Minibinder variants against an SLH domain-containing protein from Bifidobacterium

The binder covers a surface made mostly of loops, with contributions from helices and a short stretch of strand, on an SLH domain-containing protein from Bifidobacterium. Prolines, methionines and aromatic rings lie there among charged side chains.

Target sequence: MTSVYRQDMAAFLRRLAVKADVADAASWKPSVSDWNRFKDVDRDTPHAEDILWLAHAGISEGWKEKDGKSTFRGMSPVVRQDMAAFLKRLADKAGKSGGVTAKSFKDVTSKTPHASEIGWLAGAGISTGYADGTFRGMVPVYRQDMAAFLHRLDGRLS

Starting binder, 87 residues: MTEEEKREFYDAYILYLRYKNEKDIESLKKLFEEHKELFEGSGLYPALVKQVDLAVADPLNPARWDAVYDVLKEFNKENASFYPARQ

Backbone model:
């Protein structure tokens, strides 16, 4: 089981955004200032331009570190609660997030990070959670699961 | 937990997932030691140390890592919410 890293997530989301004609995904190129956005992203970073596009589109902002600079942390695994936020933000950017009745989970409360996006993701049919009624937001997203989520989101964006 | 402690837990948990995926045992050992004070207050630190030691001794066994995850999941549940870093 291989977890999806944030740099891989960036490539997957950019590719879907291009296919669905979302905003400027197909044509956007980083400026000089965009290359300074993250101290841990340079031209040798895998999927660097896709990472920078995610920040440009407001889909992923990274972390602000103690030195005041930002990091993307491309080699960090993505957990399900964070994936919910990314997928919802892409749907928002596409104008395709409406008309959804959110669903609840036993392990998701108003204090759960990204609780509203998790509810949207389930209501939209992109991730239905586990048979015991849980979402398990801290479980990493594996590559096969990511493929299923992207496929279902693509159906909504099309 | 304070907001700072929630952020520390989130950061440590993400590193745990990375080091587990990369099979980086030395970084795993160091990770939980570096964040010892965070886990000591929960009453779950002895269980965490035990399961990490078992997983480190048999690192290709998925069940050992599942046991580590179960302790971390219980820690997060007891603290009501998990503070996300910006992303």
């Amino acid at each position: 089981m291989t977890s999806v890293y944030r740099q891989d997530m960036a490539a997957f989301l950019r590719r879907l955004a291009v296919k669905a004609d979302v905003a400027d995904a197909a044509s956007w190129k980083p400026s000089v200032s965009d290359w300074n956005r993250f101290k841990d992203v340079d031209r040798d970073t895998p999927h660097a331009e896709d990472i920078l596009w995610l920040a440009h589109a407001g889909i992923s902002e990274g972390w602000k570190e103690k030195d005041g600079k930002s990091t993307f942390r491309g080699m960090s695994p993505v957990v399900r609660q964070d994936m919910a936020a990314f997928l919802k933000r892409l749907a928002d950017k596409a104008g395709k997030s409406g008309g959804v009745t959110a669903k609840s989970f036993k392990d998701v409360t108003s204090k759960t990070p990204h609780a509203s996006e998790i509810g949207w993701l389930a209501g939209a049919g992109i991730s239905t959670g586990y048979a015991d009624g849980t979402f398990r937001g801290m479980v990493p997203v594996y590559r096969q699961d990511m493929a299923a989520f992207l496929h279902r989101l693509d159906g909504r964006l099309s | 937990m304070t907001e700072e402690e929630k952020r520390e837990f989130y950061d440590a948990y993400i590193l745990y997932l990375r080091y587990k995926n990369e099979k980086d045992i030395e970084s795993l050992k160091k990770l939980f030691e570096e964040h010892k004070e965070l886990f000591e207050g929960s009453g779950l630190y002895p269980a965490l140390v035990k399961q990490v030691d078992l997983a480190v001794a048999d690192p290709l066994n998925p069940a050992r890592w599942d046991a580590v995850y179960d302790v971390l999941k219980e820690f997060n549940k007891e603290n009501a919410s998990f503070y996300p870093a910006r992303q």

All structures and effects on binding described here are computed, and none has been tested by experiment. Each candidate is made from the best design so far, called the parent, and compared with it.

1. D11Y replaces an aspartate in binder helix 1 that forms a salt bridge with target Arg73. The change is expected to weaken binding greatly, and the parent stays. The candidate has no reliably modelled position on the target, so its contacts are unknown. Losing the charge pair is a likely cause, though the bulky ring could also contribute.

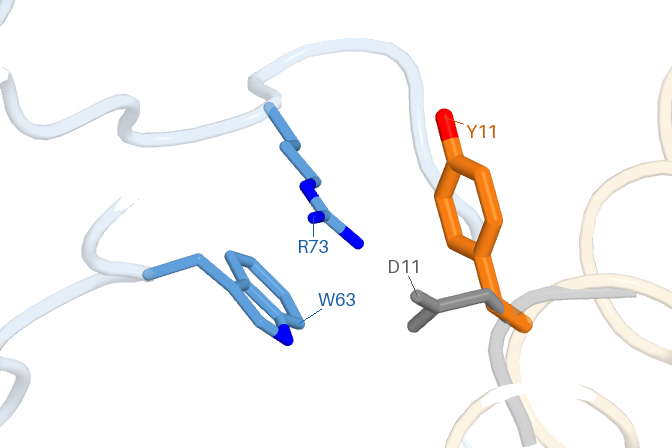
D11Y laid onto the parent's pose near target Trp63 and Arg73, with the old side chain gray, the new one orange and target residues blue. Only one of the repeated predictions is pictured each time, with dashes for its possible hydrogen bonds; the text counts only contacts that most of the models share.

2. D11L exchanges the same partner of target Arg73 for leucine. When you put this change into the binder, predicted affinity falls steeply, so Asp11 remains. Again no trustworthy complex emerges. Since an aromatic and a smaller aliphatic side chain fare alike, the missing negative charge probably matters more than the shape of its replacement.

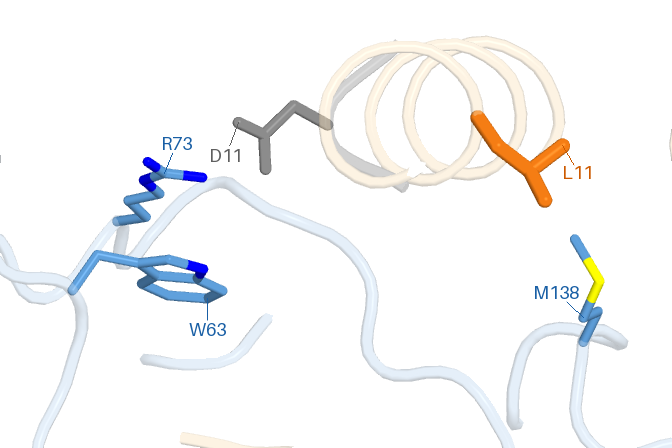
D11L laid onto the parent's pose, with target Trp63, Arg73 and Met138.

3. A85M lengthens a residue in the binder's C-terminal tail that only grazes target Trp63. Edited this way, the binder is predicted to bind about as strongly, and the change is not kept. Methionine does rest against the Trp63 ring, but the added contact may only just repay the cost of ordering a flexible side chain.

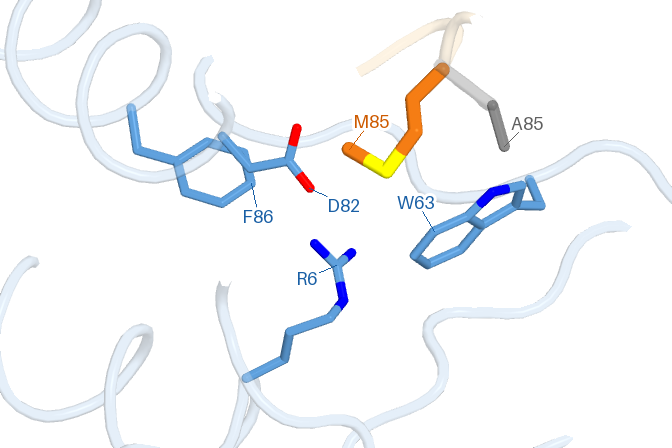
A85M with target Arg6, Trp63, Asp82 and Phe86.

4. Q87I alters the binder's last residue. The glutamine lies against target Trp63, Asp82 and Phe86 and hydrogen-bonds to Asp82 and His114, while its backbone bonds to Ser60, Glu61 and Gly62. Taken alone, this candidate may well bind more tightly in the prediction, and it becomes the parent. Ile87 sits against target Asp82 and Phe86, with backbone hydrogen bonds to Arg6, Ser60 and Gly62. A nonpolar side chain beside the Phe86 ring seems to be worth more than the amide's hydrogen bonds, which must compete with water.

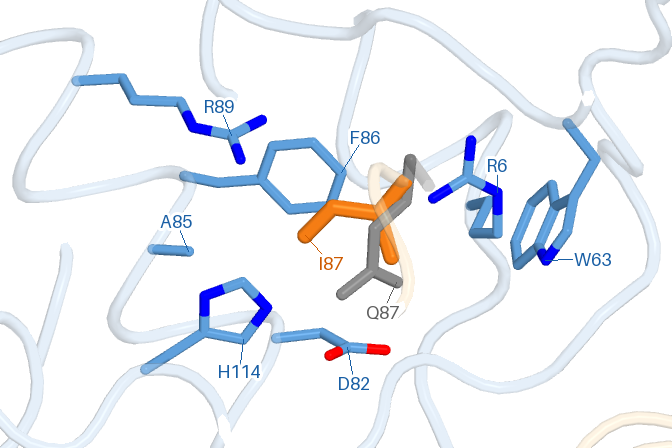
Q87I among target Arg6, Trp63, Asp82, Phe86 and His114.

5. F82D puts an acid in place of a binder loop phenylalanine that leans on target Lys111. Curator note: with F82D in place, predicted binding is plausibly the same, and the parent stays. The aspartate finds no lasting partner, and binder Arg86 stops packing against target Glu61. The ring apparently contributes little in this parent.

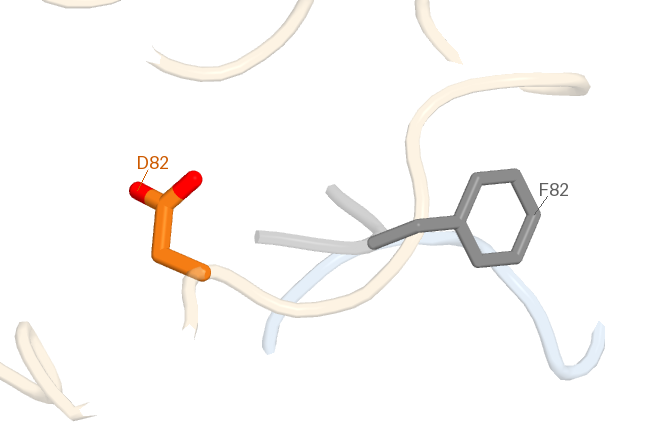
F82D with the old binder laid onto the new pose and no target residue near enough to draw.

6. E22T shortens a glutamate in binder helix 1 that hydrogen-bonds to target Tyr5. This candidate is one to drop, as it is predicted to bind far worse. It cannot be placed on the target with confidence. Threonine may be too short to reach the tyrosine, and its branching next to the backbone is also less suited to a helix.

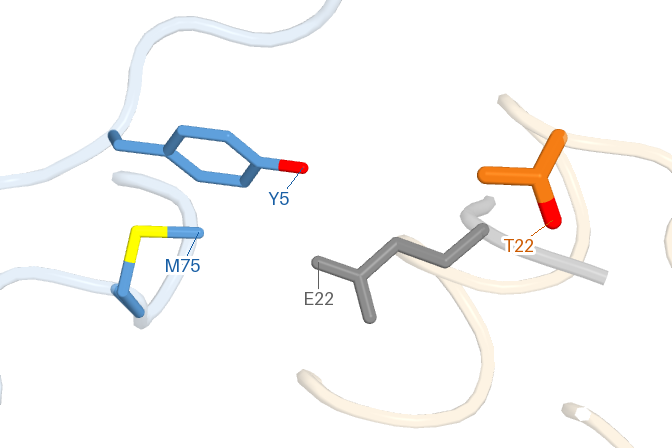
E22T with target Tyr5 and Met75.

7. P84K and R86P come together in the binder's tail, where Pro84 has no stable target contact and Arg86 packs against target Glu61 and forms a salt bridge with it. The pair is expected to improve binding greatly, and both changes are carried forward. Lys84 lies along target Pro113 and His114, while Pro86 meets target Trp63 and makes a backbone hydrogen bond to Arg89. Binder Ile87 also gains contact with Arg89, and binder Tyr10 loses target Met138. Moving the proline may stiffen the tail in a shape that fits this surface, but neither change can be credited separately.

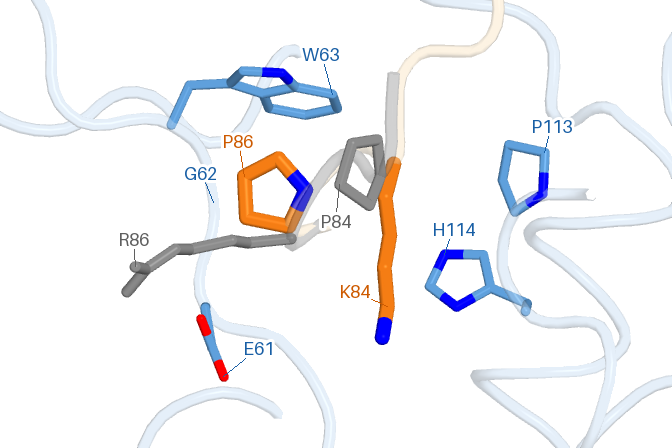
P84K and R86P with target Glu61, Gly62, Trp63, Pro113 and His114.

8. F82D is tried in the new parent, where binder Phe82 rests on target Pro113. When you put it into this binder, predicted affinity rises, and the change is kept. The aspartate only brushes target Lys111 and Pro113. Binder Tyr10 trades target Trp63 for Met138, and binder Ala85 loses its contact with Trp63 and its backbone hydrogen bond to His114. These contacts do not explain the gain. The contrast with candidate 5 suggests that the effect depends on the neighbouring tail sequence.

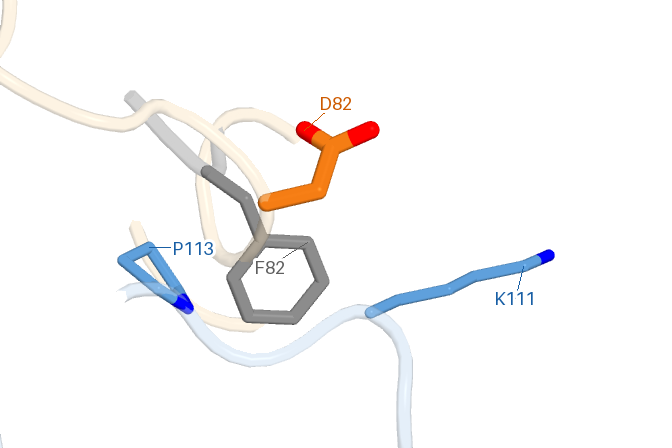
F82D with target Lys111 and Pro113.

9. R7K changes an arginine in binder helix 1 that hydrogen-bonds to the backbone of target Lys64, forms a salt bridge with Glu65 and sits near the like charge of Arg73. So edited, the binder is predicted to bind just about as strongly, and Arg7 stays. Lysine makes no persistent target contact. Lost attraction and relieved repulsion may roughly cancel.

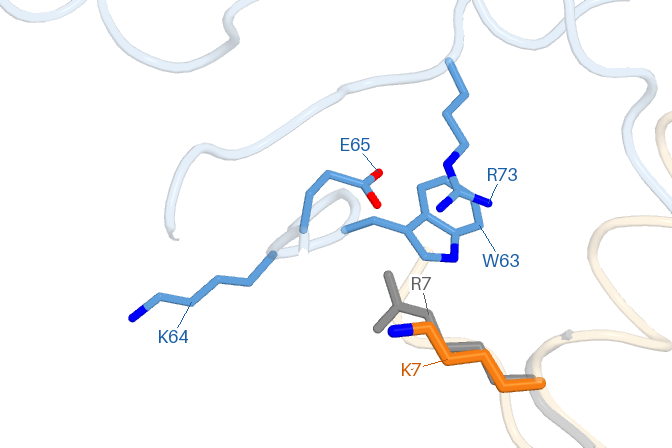
R7K with target Trp63, Lys64, Glu65 and Arg73.

10. I14W enlarges a residue in binder helix 1 that touches target Ser76. By itself, this candidate may well bind far less tightly than the parent, according to the prediction, and it is set aside. No dependable bound arrangement is found. The likely difficulty is fitting a large, rigid indole between the helix and the target loop.

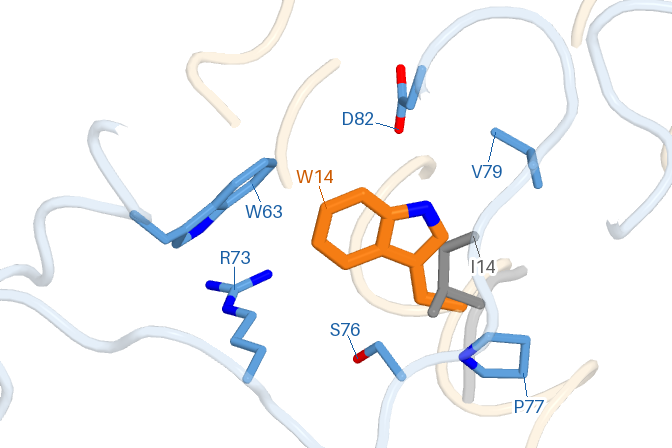
I14W with target Trp63, Arg73, Ser76, Pro77, Val79 and Asp82.

11. I14M and Y69M are made together. Binder Ile14 touches target Ser76, and Tyr69 in binder helix 4 skims target Met138, Val139 and Pro140. Curator note: with both in place, the modelled binder plausibly binds better, and it becomes the parent. Met14 reaches target Val79, while Met69 lightly touches target Pro140 and Tyr142. Binder Asn21 gains a hydrogen bond to the target's Ser3 backbone, binder Arg7 loses its bond to target Lys64, and binder Tyr10 shifts from target Met138 to Trp63. Flexible methionine may fit at position 14 where tryptophan apparently cannot, though either change could account for the gain.

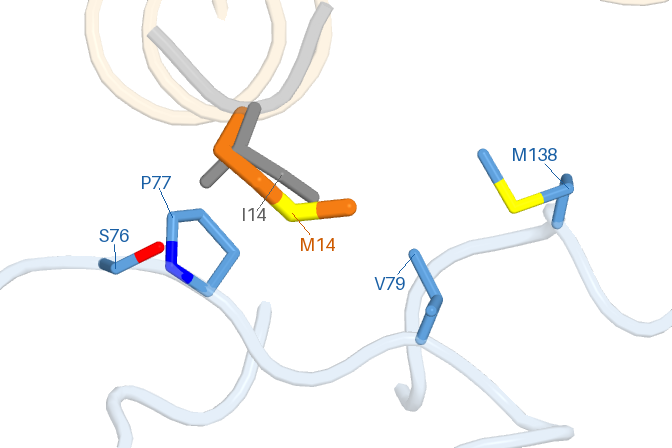
I14M with target Ser76, Pro77, Val79 and Met138.

12. R18V replaces an arginine in binder helix 1 that lies across target Met75 and Pro77. This candidate is dropped, with weaker binding predicted. Valine keeps only the Pro77 contact. Binder Asn21 loses its bond to target Ser3 and binder Pro86 its contact with Gly62, while binder Tyr10 returns from target Trp63 to Met138 and binder Ile87 gains target Ala85 and Arg89. Arginine's long carbon chain probably covers a nonpolar patch that valine cannot span.

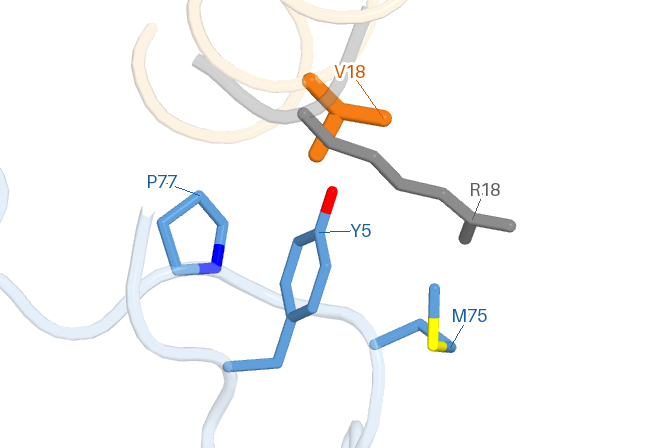
R18V with target Tyr5, Met75 and Pro77.

13. K73L swaps a lysine in binder helix 4 that rests against target Val139. The change is expected to improve binding and is carried forward. Leu73 settles on target Met138, binder Tyr10 regains contact with that methionine, and binder Asn21 now packs against target Tyr5. Leucine likely helps enclose Met138 without bringing a charge onto a hydrophobic patch.

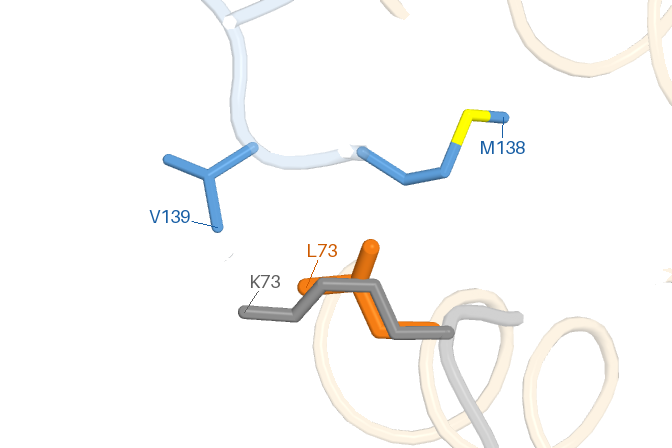
K73L with target Met138 and Val139.

14. Y13K replaces a tyrosine in binder helix 1 that lies against target Met138 and hydrogen-bonds to its backbone. When you put this change in, computed affinity falls sharply, so Tyr13 remains. Lysine makes both the same kinds of contact, so these alone do not explain the loss. A rigid ring may cover the methionine better than a mobile chain whose charge is costly to bury.

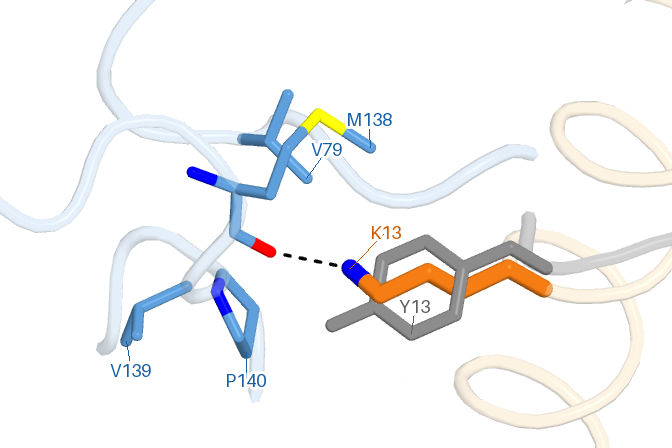
Y13K with target Val79, Met138, Val139 and Pro140.

15. R7K is tried in a parent whose Arg7 pairs with target Glu65 and remains close to target Arg73. If the binder is edited this way, it is predicted to bind about as strongly, and the parent stays. Lysine loses the salt bridge yet is still near Arg73. Together with candidate 9, this suggests that the bridge adds little overall.

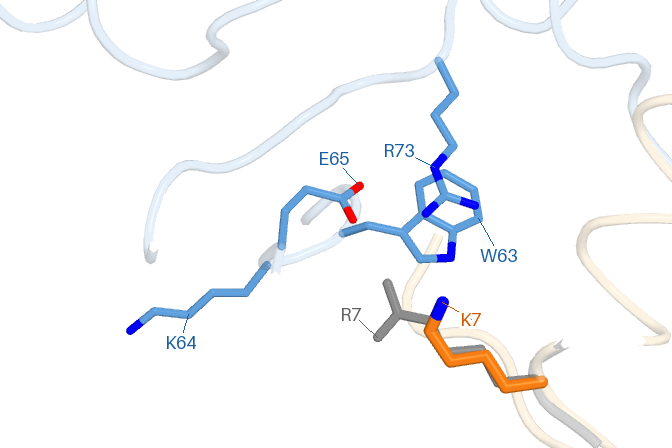
R7K beside target Trp63, Lys64, Glu65 and Arg73.

16. N21Q and K84V change the binder's helix 1 and tail. Asn21 touches target Thr2, Ser3 and Tyr5, hydrogen-bonding to Tyr5 and the Ser3 backbone, and Lys84 lies on target Pro113 and His114. Taken as a whole, the modelled candidate may well bind as tightly as the parent, and neither change is kept. Gln21 retains both hydrogen bonds but no longer packs against Tyr5, and Val84 keeps only Pro113. Both positions seem to have some tolerance, although opposing effects could be cancelling.

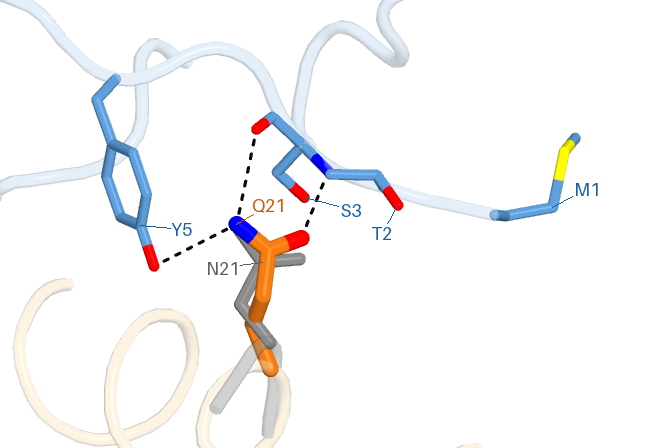
N21Q with target Met1, Thr2, Ser3 and Tyr5.

The best design is candidate 13, which carries I14M, Y69M, K73L, F82D, P84K, R86P and Q87I. Its interface is modelled with confidence, and it is predicted to bind far better than the starting binder.

Final binder sequence: MTEEEKREFYDAYMLYLRYKNEKDIESLKKLFEEHKELFEGSGLYPALVKQVDLAVADPLNPARWDAVMDVLLEFNKENASDYKAPI

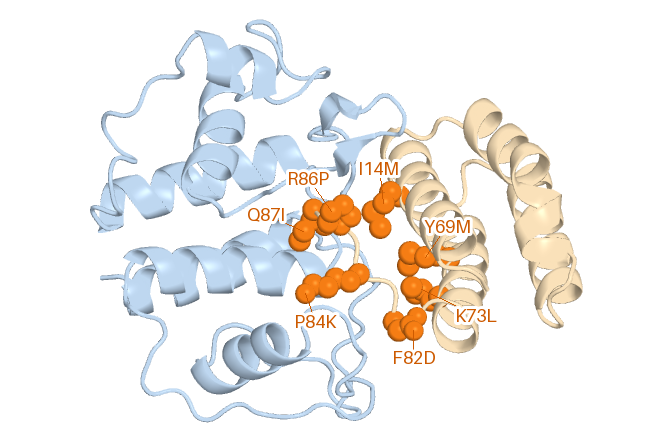
The final complex, with the target pale blue, the binder pale orange and side chains that differ from the start as orange spheres.

The predictions favor a binder that holds this target through helix 1, helix 4 and the tail. On helix 1, they favor an acid at position 11 facing target Arg73, tyrosine at 13 against target Met138, a long side chain at 18 over target Met75 and Pro77, and glutamate at 22 near target Tyr5. Position 14 suits an aliphatic side chain, and position 21 an amide that bonds to target Ser3 and Tyr5. Binder Tyr10, Leu17 and Asn76 also line the interface but are never varied.

On helix 4, the predictions favor nonpolar cover for target Met138 to Pro140, with leucine at 73 and, tested only alongside Met14, methionine at 69. In the tail, they favor isoleucine at 87 beside target Phe86, the Lys84 and Pro86 pair and, with that pair present, aspartate at binder position 82. The changes they count against are an uncharged residue at 11, lysine at 13, a bulky ring at 14, and short branched side chains at 18 or 22.